Replacing residues in a nanobody against a DinB family protein

The starting design is a nanobody of 121 residues, modelled with all three CDR loops against the helices and loops of a DinB family protein from Chryseobacterium. All structures and binding outcomes here are computed predictions, with no laboratory measurement behind them.

Target sequence: MIPSINGLANILKLNEKLFINALENITHEHTNDRLSEHNNPVNWLTNHILWGRYEILNLLGKSNETNPYTDLFKNFKPYDEEIEFNQIEYIKEEWSKMVLLISEALETATEEQLAEEPKSVTPMGIPTKFGNLSFLVWHENYHLGQLAFLKKYYTEEAMKFF

Starting nanobody: QVQLVETGGGSVQAGDSLTLSCAASERINSFFAMGWYRQVPGKEREPVAALNSLEPNINYADSVEGRFTISRDNAKNTMYLRMSSLKPEDTAVYYCAATNDIDFPGEFDYWGQGTQVTVSS

The predicted pose of the binder on its target:
């Protein structure tokens, strides 16, 4: 692994366990429940975090597939109860797959690859694949924090490190 | 503080082309999403085309797909809507919109004043 991404890779590694721990004792009833009409529920958050992992994998050039979560998040509309999000059991299986694929992609990433211009520049405004990777890691932590809040709200137990 | 300004509207004949421009007071790549909406008097605004800054996933309304193209030029800080094969049904006020809401998808936060497009048969 090239040294310039060690910090980002360590964050992604920590989140491998934290995502699973955030889902501990979350029931089906919790997944589509909203505190108000202004927050995204557990089913939205889990699927959106998976969307972000596929974006990272595609950025690193280790997938020939389109992002399978894209259709859930296009259309620029608020949360819609009629959307059929993937269930937590399926999401955990997808997560396990992404953990392995992301780890391999990070090990083989090069400075030359990460210096390339991305397809689209993120709001961070750094016009390299390294800039997009940095934003997507931040994006995962942002939504993981929202998920951790809901986990504590519904189960009265915090997301655990271990 | 974010200002969006549309230009390029006007009156044309059916079959003609027009390109609308949306100039932003902020860097356009700082938005999570941008798009074009249109409104016919007495009706609600409807989406025309939209794009996401994280992935170039472009959405078009069914009524304009294949005829309209959304694009952006970060160097000019401008988003475009190229409209070809225009029909009288495309007559509307066209608005550009943007959001920097991280909980995407959400409602667009920023809107321009609109530009009139009139298509005569």
């Amino acid at each position: 692994m090239i040294p310039s991404i060690n910090g980002l890779a360590n964050i992604l590694k920590l989140n491998e366990k934290l995502f699973i721990n955030a889902l501990e004792n979350i029931t089906h009833e919790h997944t589509n429940d909203r505190l108000s009409e202004h927050n995204n529920p557990v089913n939205w958050l889990t699927n959106h975090i998976l969307w972000g992992r596929y974006e990272i994998l595609n950025l690193l050039g280790k997938s020939n597939e389109t992002n399978p979560y894209t259709d859930l998040f296009k259309n620029f509309k608020p949360y819609d109860e009629e959307i059929e999000f993937n269930q937590i059991e399926y999401i955990k299986e997808e997560w396990s797959k992404m953990v392995l694929l992301i780890s391999e992609a990070l090990e083989t990433a090069t400075e030359e690859q990460l210096a390339e211009e991305p397809k689209s520049v993120t709001p961070m405004g750094i016009p390299t694949k390294f800039g997009n990777l940095s934003f997507l890691v931040w994006h995962e932590n942002y939504h993981l924090g929202q998920l951790a809040f809901l986990k504590k709200y519904y189960t009265e137990e915090a997301m655990k490190f271990f | 503080q974010v200002q969006l300004v549309e230009t390029g509207g006007g009156s044309v004949q059916a079959g003609d082309s027009l390109t609308l421009s949306c100039a932003a007071s902020e860097r356009i790549n700082s938005f999570f999403a941008m798009g074009w909406y249109r409104q016919v008097p007495g009706k609600e605004r409807e989406p025309v085309a939209a794009l996401n800054s994280l992935e170039p996933n472009i959405n078009y309304a069914d009524s304009v797909e294949g005829r309209f193209t959304i694009s952006r030029d970060n160097a000019k800080n401008t988003m475009y809507l190229r409209m070809s094969s225009l029909k009288p049904e495309d007559t509307a006020v066209y608005y550009c919109a943007a959001t920097n809401d991280i909980d995407f998808p959400g409602e667009f936060d920023y809107w321009g004043q609109g530009t009139q497009v009139t298509v005569s048969s």

Numbering runs sequentially along each chain, without an antibody scheme. In CDR1, Phe32 rests on target Pro123 and Phe135. CDR2 reaches target Trp51 and Ser120, while CDR3 lies against target Trp138, His139 and Tyr142. Each trial makes replacements in the working design, the best nanobody so far, and is compared with it.

1. Ala33 in CDR1 packs against target Phe76, so what follows from changing Ala33 to Leu? Predicted binding is about the same, and alanine stays. Leucine meets the same ring. The binder's Phe104 gains contacts with target His38, Asn39 and Asn40, but its Phe32 leaves target Pro123, so the changes may cancel.

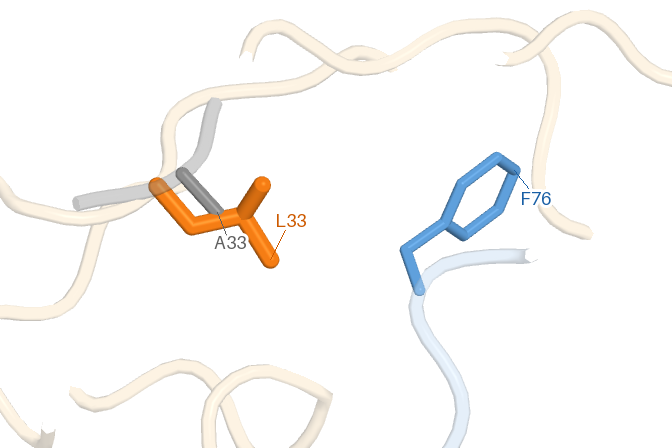
Ala33 to Leu beside target Phe76, with the old side chain gray, the new one orange and target residues blue. Dashes in these pictures mark polar contacts in a single prediction; the text counts only contacts that most of the models share.

2. What happens with Phe32 to Asp, Asn59 to Tyr and Phe104 to Tyr together? Phe32 touches target Pro123 and Phe135, Asn59 in CDR2 touches target Lys74, and Phe104 in CDR3 touches target Phe76. Predicted binding is weaker, and the set is dropped. The nanobody cannot be placed reliably. A charge facing nonpolar rings could be costly, but no replacement is isolated.

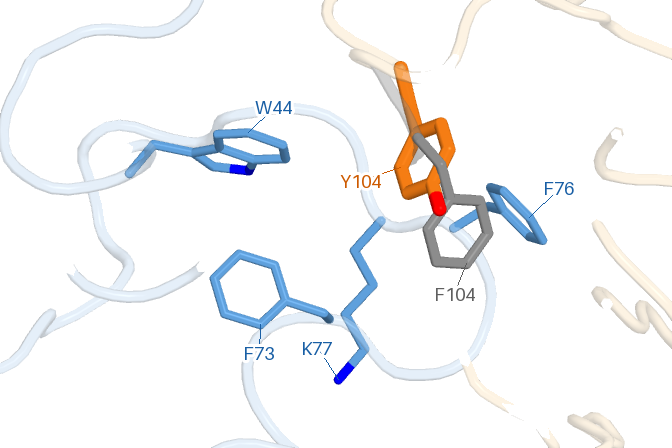
Phe104 to Tyr, with target Trp44, Phe73, Phe76 and Lys77.

3. How does the design respond to Ser30 to Arg, Leu54 to Gly and Asp103 to Gly? Ser30 grazes target Pro123, and Leu54 packs against target Trp51, Thr122 and Phe135. Asp103 hydrogen-bonds to target Tyr142 and Gln146, and through its backbone to Asn40. Predicted binding is much weaker, so none is kept. The pose is too uncertain to read, though losing two well-connected side chains is a plausible cause.

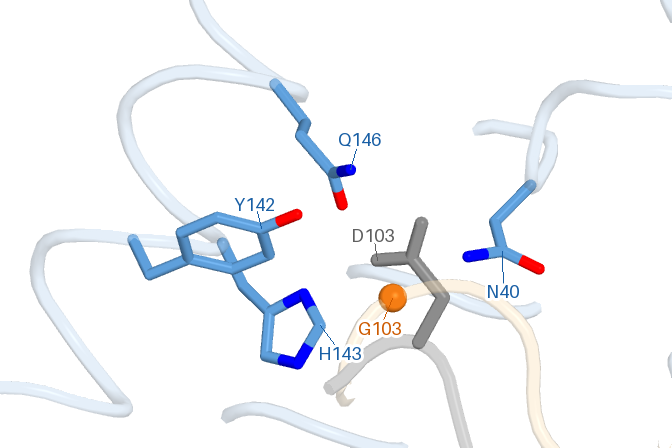
Asp103 to Gly, with target Asn40, Tyr142, His143 and Gln146.

4. Ile102 in CDR3 lies against target Trp138, His139 and Tyr142. What does Ile102 to Pro do? Predicted binding is stronger, and proline enters the working design. It keeps Trp138 and Tyr142, while the binder's Phe32 also reaches Trp138 and Asp103 loses its bond to Tyr142. Proline packs well against aromatic rings and restricts the backbone, which may steady the loop.

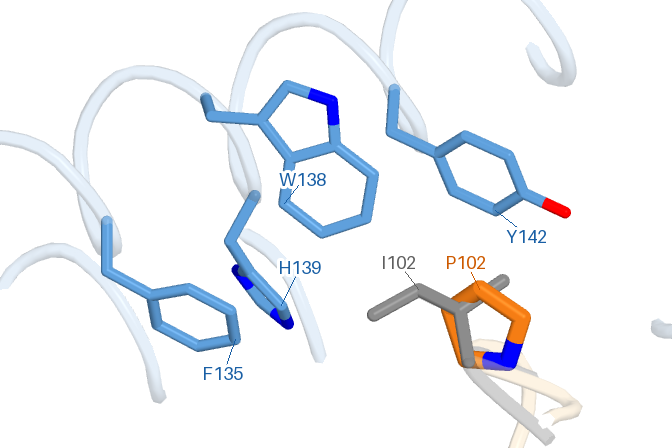
Ile102 to Pro, with target Phe135, Trp138, His139 and Tyr142.

5. Pro105 in CDR3 only brushes target Lys77. What comes of Pro105 to Arg? Predicted binding hardly changes, and proline remains. Arginine hydrogen-bonds to target Asn40 and packs against Trp44 and Tyr79, but it also approaches target Arg34. Repulsion between these positive charges may offset the new contacts.

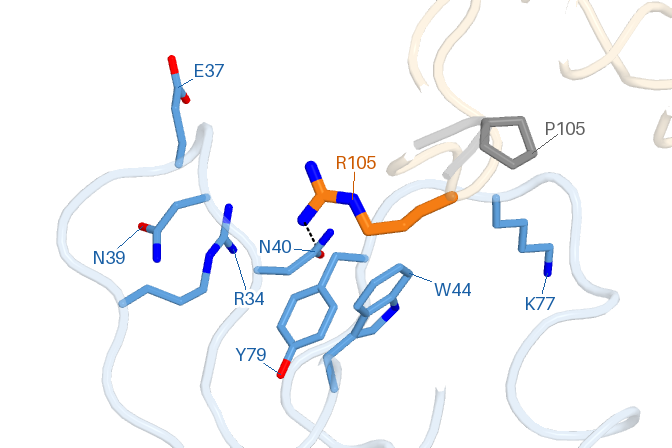
Pro105 to Arg, with target Arg34, Asn40, Trp44 and Tyr79.

6. What if Pro105 to Arg comes with Asn29 to Tyr and Pro56 to Gly? All three old residues make only light contact: Pro105 with target Lys77, Asn29 in CDR1 with target Val121 to Pro123 and Gly125, and Pro56 in CDR2 with target Glu55. The combination gives stronger predicted binding and is carried forward. Tyr29 packs against target Val121 and Gly125, Arg105 meets target Trp44 and Tyr79, and Gly56 skims target Ser120. Since arginine alone made little difference, one or both companions probably matter.

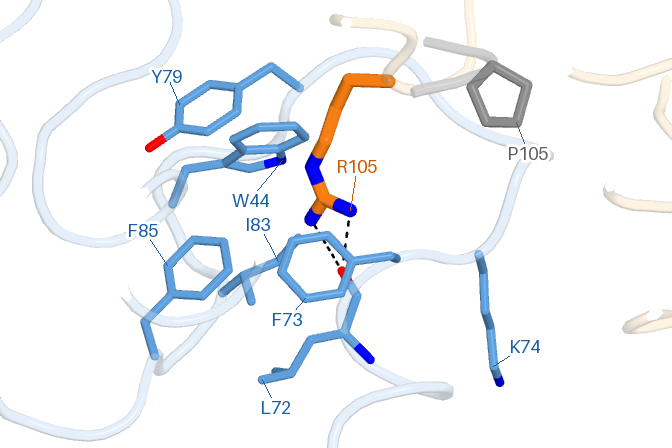
Pro105 to Arg, with the old binder laid onto the new pose near target Trp44 and Tyr79.

7. What is the effect of Glu55 to Ala, Arg105 to Val and Phe108 to Thr? The binder's Glu55 in CDR2 packs against target Trp51 and the target's own Glu55, a like charge. Arg105 touches target Trp44 and Tyr79, and Phe108 has no consistent partner. Predicted binding stays level, and the set is not adopted. Ala55 keeps both contacts without the charge, while Val105 touches only target Asn40. The binder's Ser53 loses its backbone bond to target Ser120, so losses may mask any relief from repulsion.

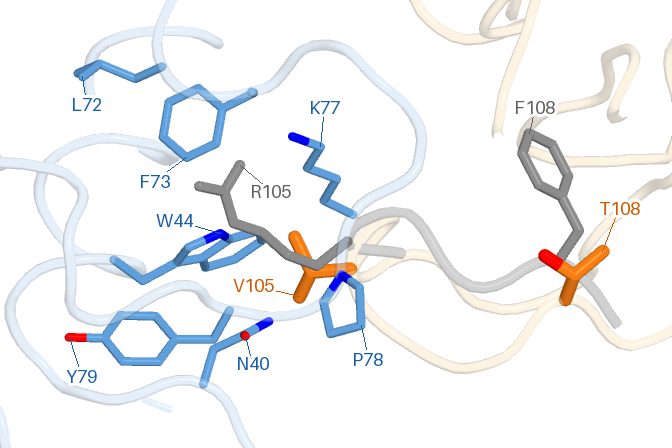
Arg105 to Val and Phe108 to Thr, with target Asn40, Trp44 and Tyr79.

8. With the binder's Glu55 still beside target Trp51 and Glu55, what does Glu55 to Asn do alone? Predicted binding becomes much stronger, and asparagine joins the working design. It hydrogen-bonds to target Glu55, so the likely reason is that repulsion has become attraction. The binder also gains Ala61 packing against target Phe76 and a backbone bond from Phe104 to target Asn75.

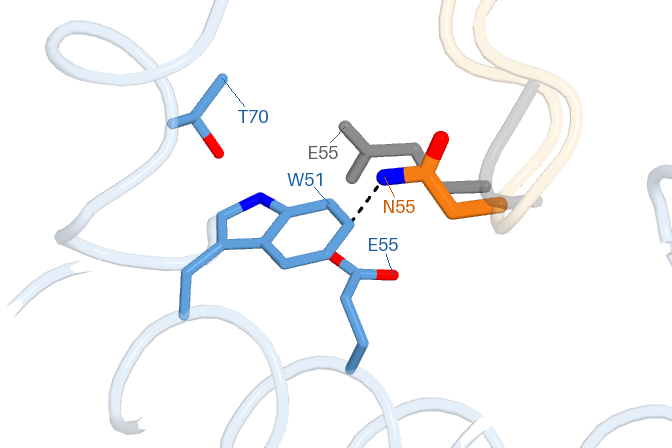
The binder's Glu55 to Asn, with target Trp51, Glu55 and Thr70.

9. How do Tyr29 to His, Ser30 to Leu and Phe104 to Leu fare together? Tyr29 rests on target Val121 and Gly125, Ser30 grazes target Pro123, and Phe104 packs against and bonds to target Asn75. Predicted binding is far weaker, and all three are discarded. His29 shifts to target Pro123 and Gly125, Leu30 adds little, and Leu104 scarcely reaches Asn75. Asp103 also loses its backbone bond to target Asn40. A loosened CDR3 may contribute, but the effects cannot be separated.

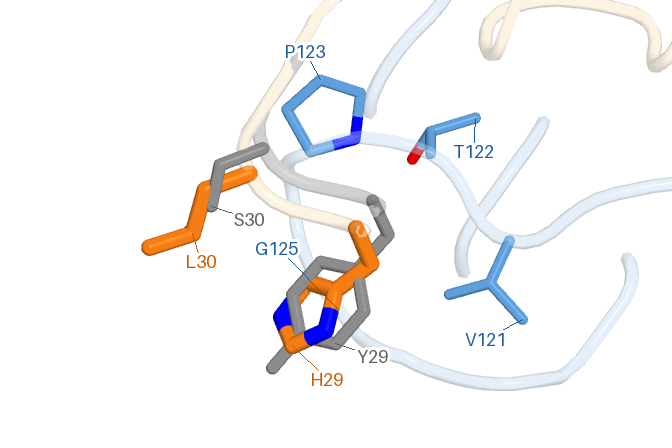
Tyr29 to His and Ser30 to Leu, with target Val121, Thr122, Pro123 and Gly125.

10. Ser30 in CDR1 sits just within reach of target Pro123. Does Ser30 to Val matter? Predicted binding is essentially unchanged, so serine stays. Valine makes the same faint contact, suggesting a position at the edge of the interface.

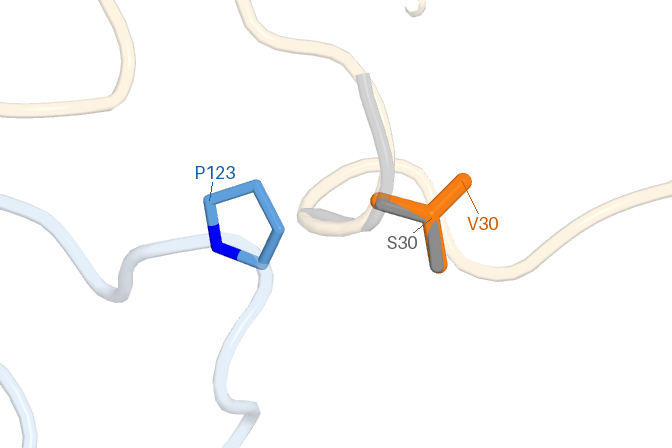
Ser30 to Val, beside target Pro123.

11. Glu107 in CDR3 lightly touches target Pro78. What results from Glu107 to Phe? The replacement weakens predicted binding and is dropped. The ring does pack against Pro78, but Phe104 loses its backbone bond to target Asn75. The added bulk may displace the loop.

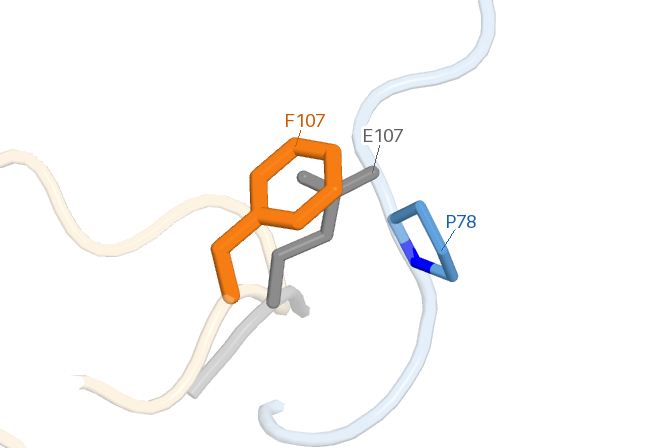
Glu107 to Phe, beside target Pro78.

12. The binder's Asn55 hydrogen-bonds to target Glu55. What happens with Asn55 to Val? Predicted binding is much weaker, and asparagine is retained. Valine packs against target Trp51 and Glu55, but its side chain cannot donate a hydrogen bond. The binder's backbone bonds to target Ser120 and Asn40 also disappear. This suggests that the acid needs a polar partner as well as freedom from repulsion.

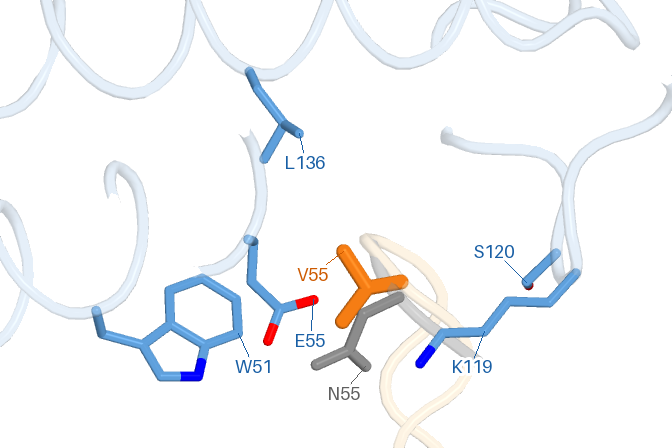
Asn55 to Val, with target Trp51, Glu55, Lys119 and Ser120.

13. Gly106 in CDR3 skims target Asn75, Lys77 and Pro78. What does Gly106 to Leu bring? Far weaker predicted binding follows, so glycine stays. Leucine meets target His38 instead, while Asp103 loses its bond to target Tyr142 and Phe104 its bond to target Asn75. The loop probably depends on glycine's small size or backbone freedom.

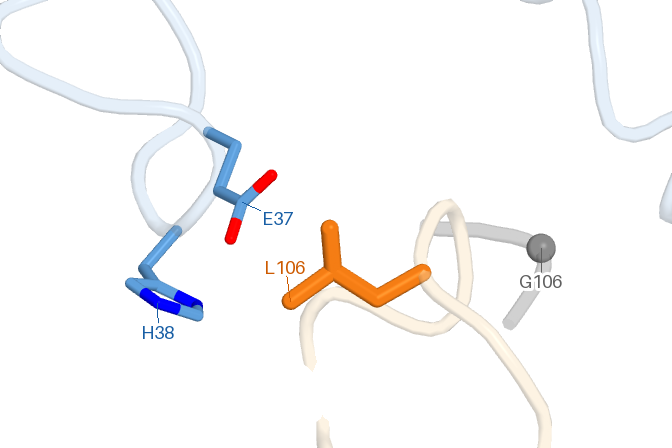
Gly106 to Leu, with the old binder laid onto the new pose near target Glu37 and His38.

14. Ala50 in CDR2 packs against target Phe76. What about Ala50 to Ile? There is no clear change in predicted binding, and alanine remains. Isoleucine touches the same ring. Phe104 loses its bond to target Asn75, but Arg105 no longer sits near target Arg34, perhaps an even trade.

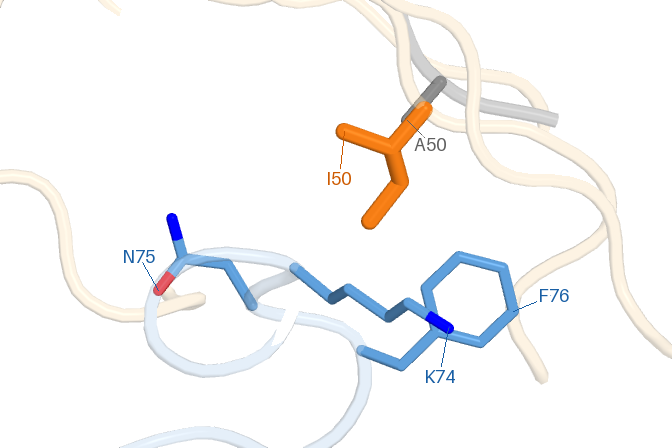
Ala50 to Ile, with target Lys74, Asn75 and Phe76.

15. What follows from Pro102 to Leu, Asp103 to His and Phe104 to Tyr? Pro102 packs against target Trp138 and Tyr142, Asp103 bonds to target Asn40, Tyr142 and Gln146, and Phe104 holds target Asn75. Predicted binding comes out much weaker, and the set is rejected. Leu102 keeps Tyr142 but loses Trp138, His103 makes only glancing contacts, and Tyr104 moves to target Arg34 and Trp44. Leu102 and Tyr104 form backbone bonds to Asn40, which apparently cannot compensate for the rearranged loop.

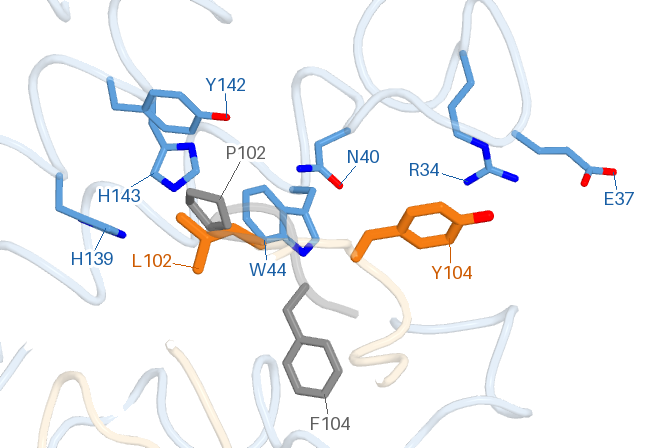
Phe104 to Tyr and Pro102 to Leu, with the old binder laid onto the new pose near target Arg34, Asn40, Trp44 and Tyr142.

16. Pro102 sits against target Trp138 and Tyr142, so how does Pro102 to Val alone compare? Predicted binding is weaker, and proline stays. Valine touches both rings, and CDR2 gains contacts with target Asn75, but Asp103 and Phe104 lose their backbone bonds to target Asn40 and Asn75. Since proline outperforms both isoleucine and valine, its advantage probably lies in shaping the loop.

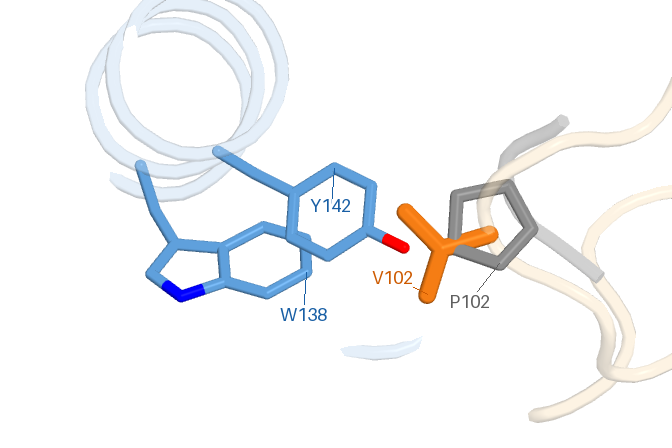
Pro102 to Val, with target Trp138 and Tyr142.

The overall best design comes from trial 8 and carries Asn29 to Tyr, Glu55 to Asn, Pro56 to Gly, Ile102 to Pro and Pro105 to Arg. Its predicted binding is much stronger than the starting design's, and its interface is modelled with confidence.

Final nanobody: QVQLVETGGGSVQAGDSLTLSCAASERIYSFFAMGWYRQVPGKEREPVAALNSLNGNINYADSVEGRFTISRDNAKNTMYLRMSSLKPEDTAVYYCAATNDPDFRGEFDYWGQGTQVTVSS

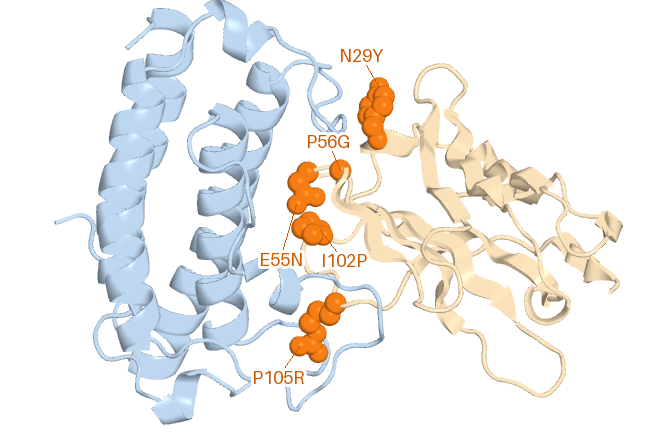
The whole final complex, with the target pale blue, the binder pale orange and the side chains that differ from the start as orange spheres.

Against this target, the predictions most clearly favor a neutral hydrogen-bond donor, asparagine, at binder position 55 facing target Glu55, proline at 102 against target Trp138 and Tyr142, and glycine at 106. They also support keeping nonpolar Phe32 and Leu54 around target Phe135, Asp103 bonded to target Tyr142 and Gln146, and Phe104 beside target Asn75, although these were only replaced in groups. Tyr29, Gly56 and Arg105 are favored as a set, with Arg105 forming a salt bridge to target Glu81 in the final model. Larger nonpolar side chains at binder positions 30, 33 and 50 bring no clear gain. The predictions argue against an acid or valine at 55, leucine at 106 and phenylalanine at 107, and more broadly against new packing bought at the cost of CDR3's hydrogen bonds.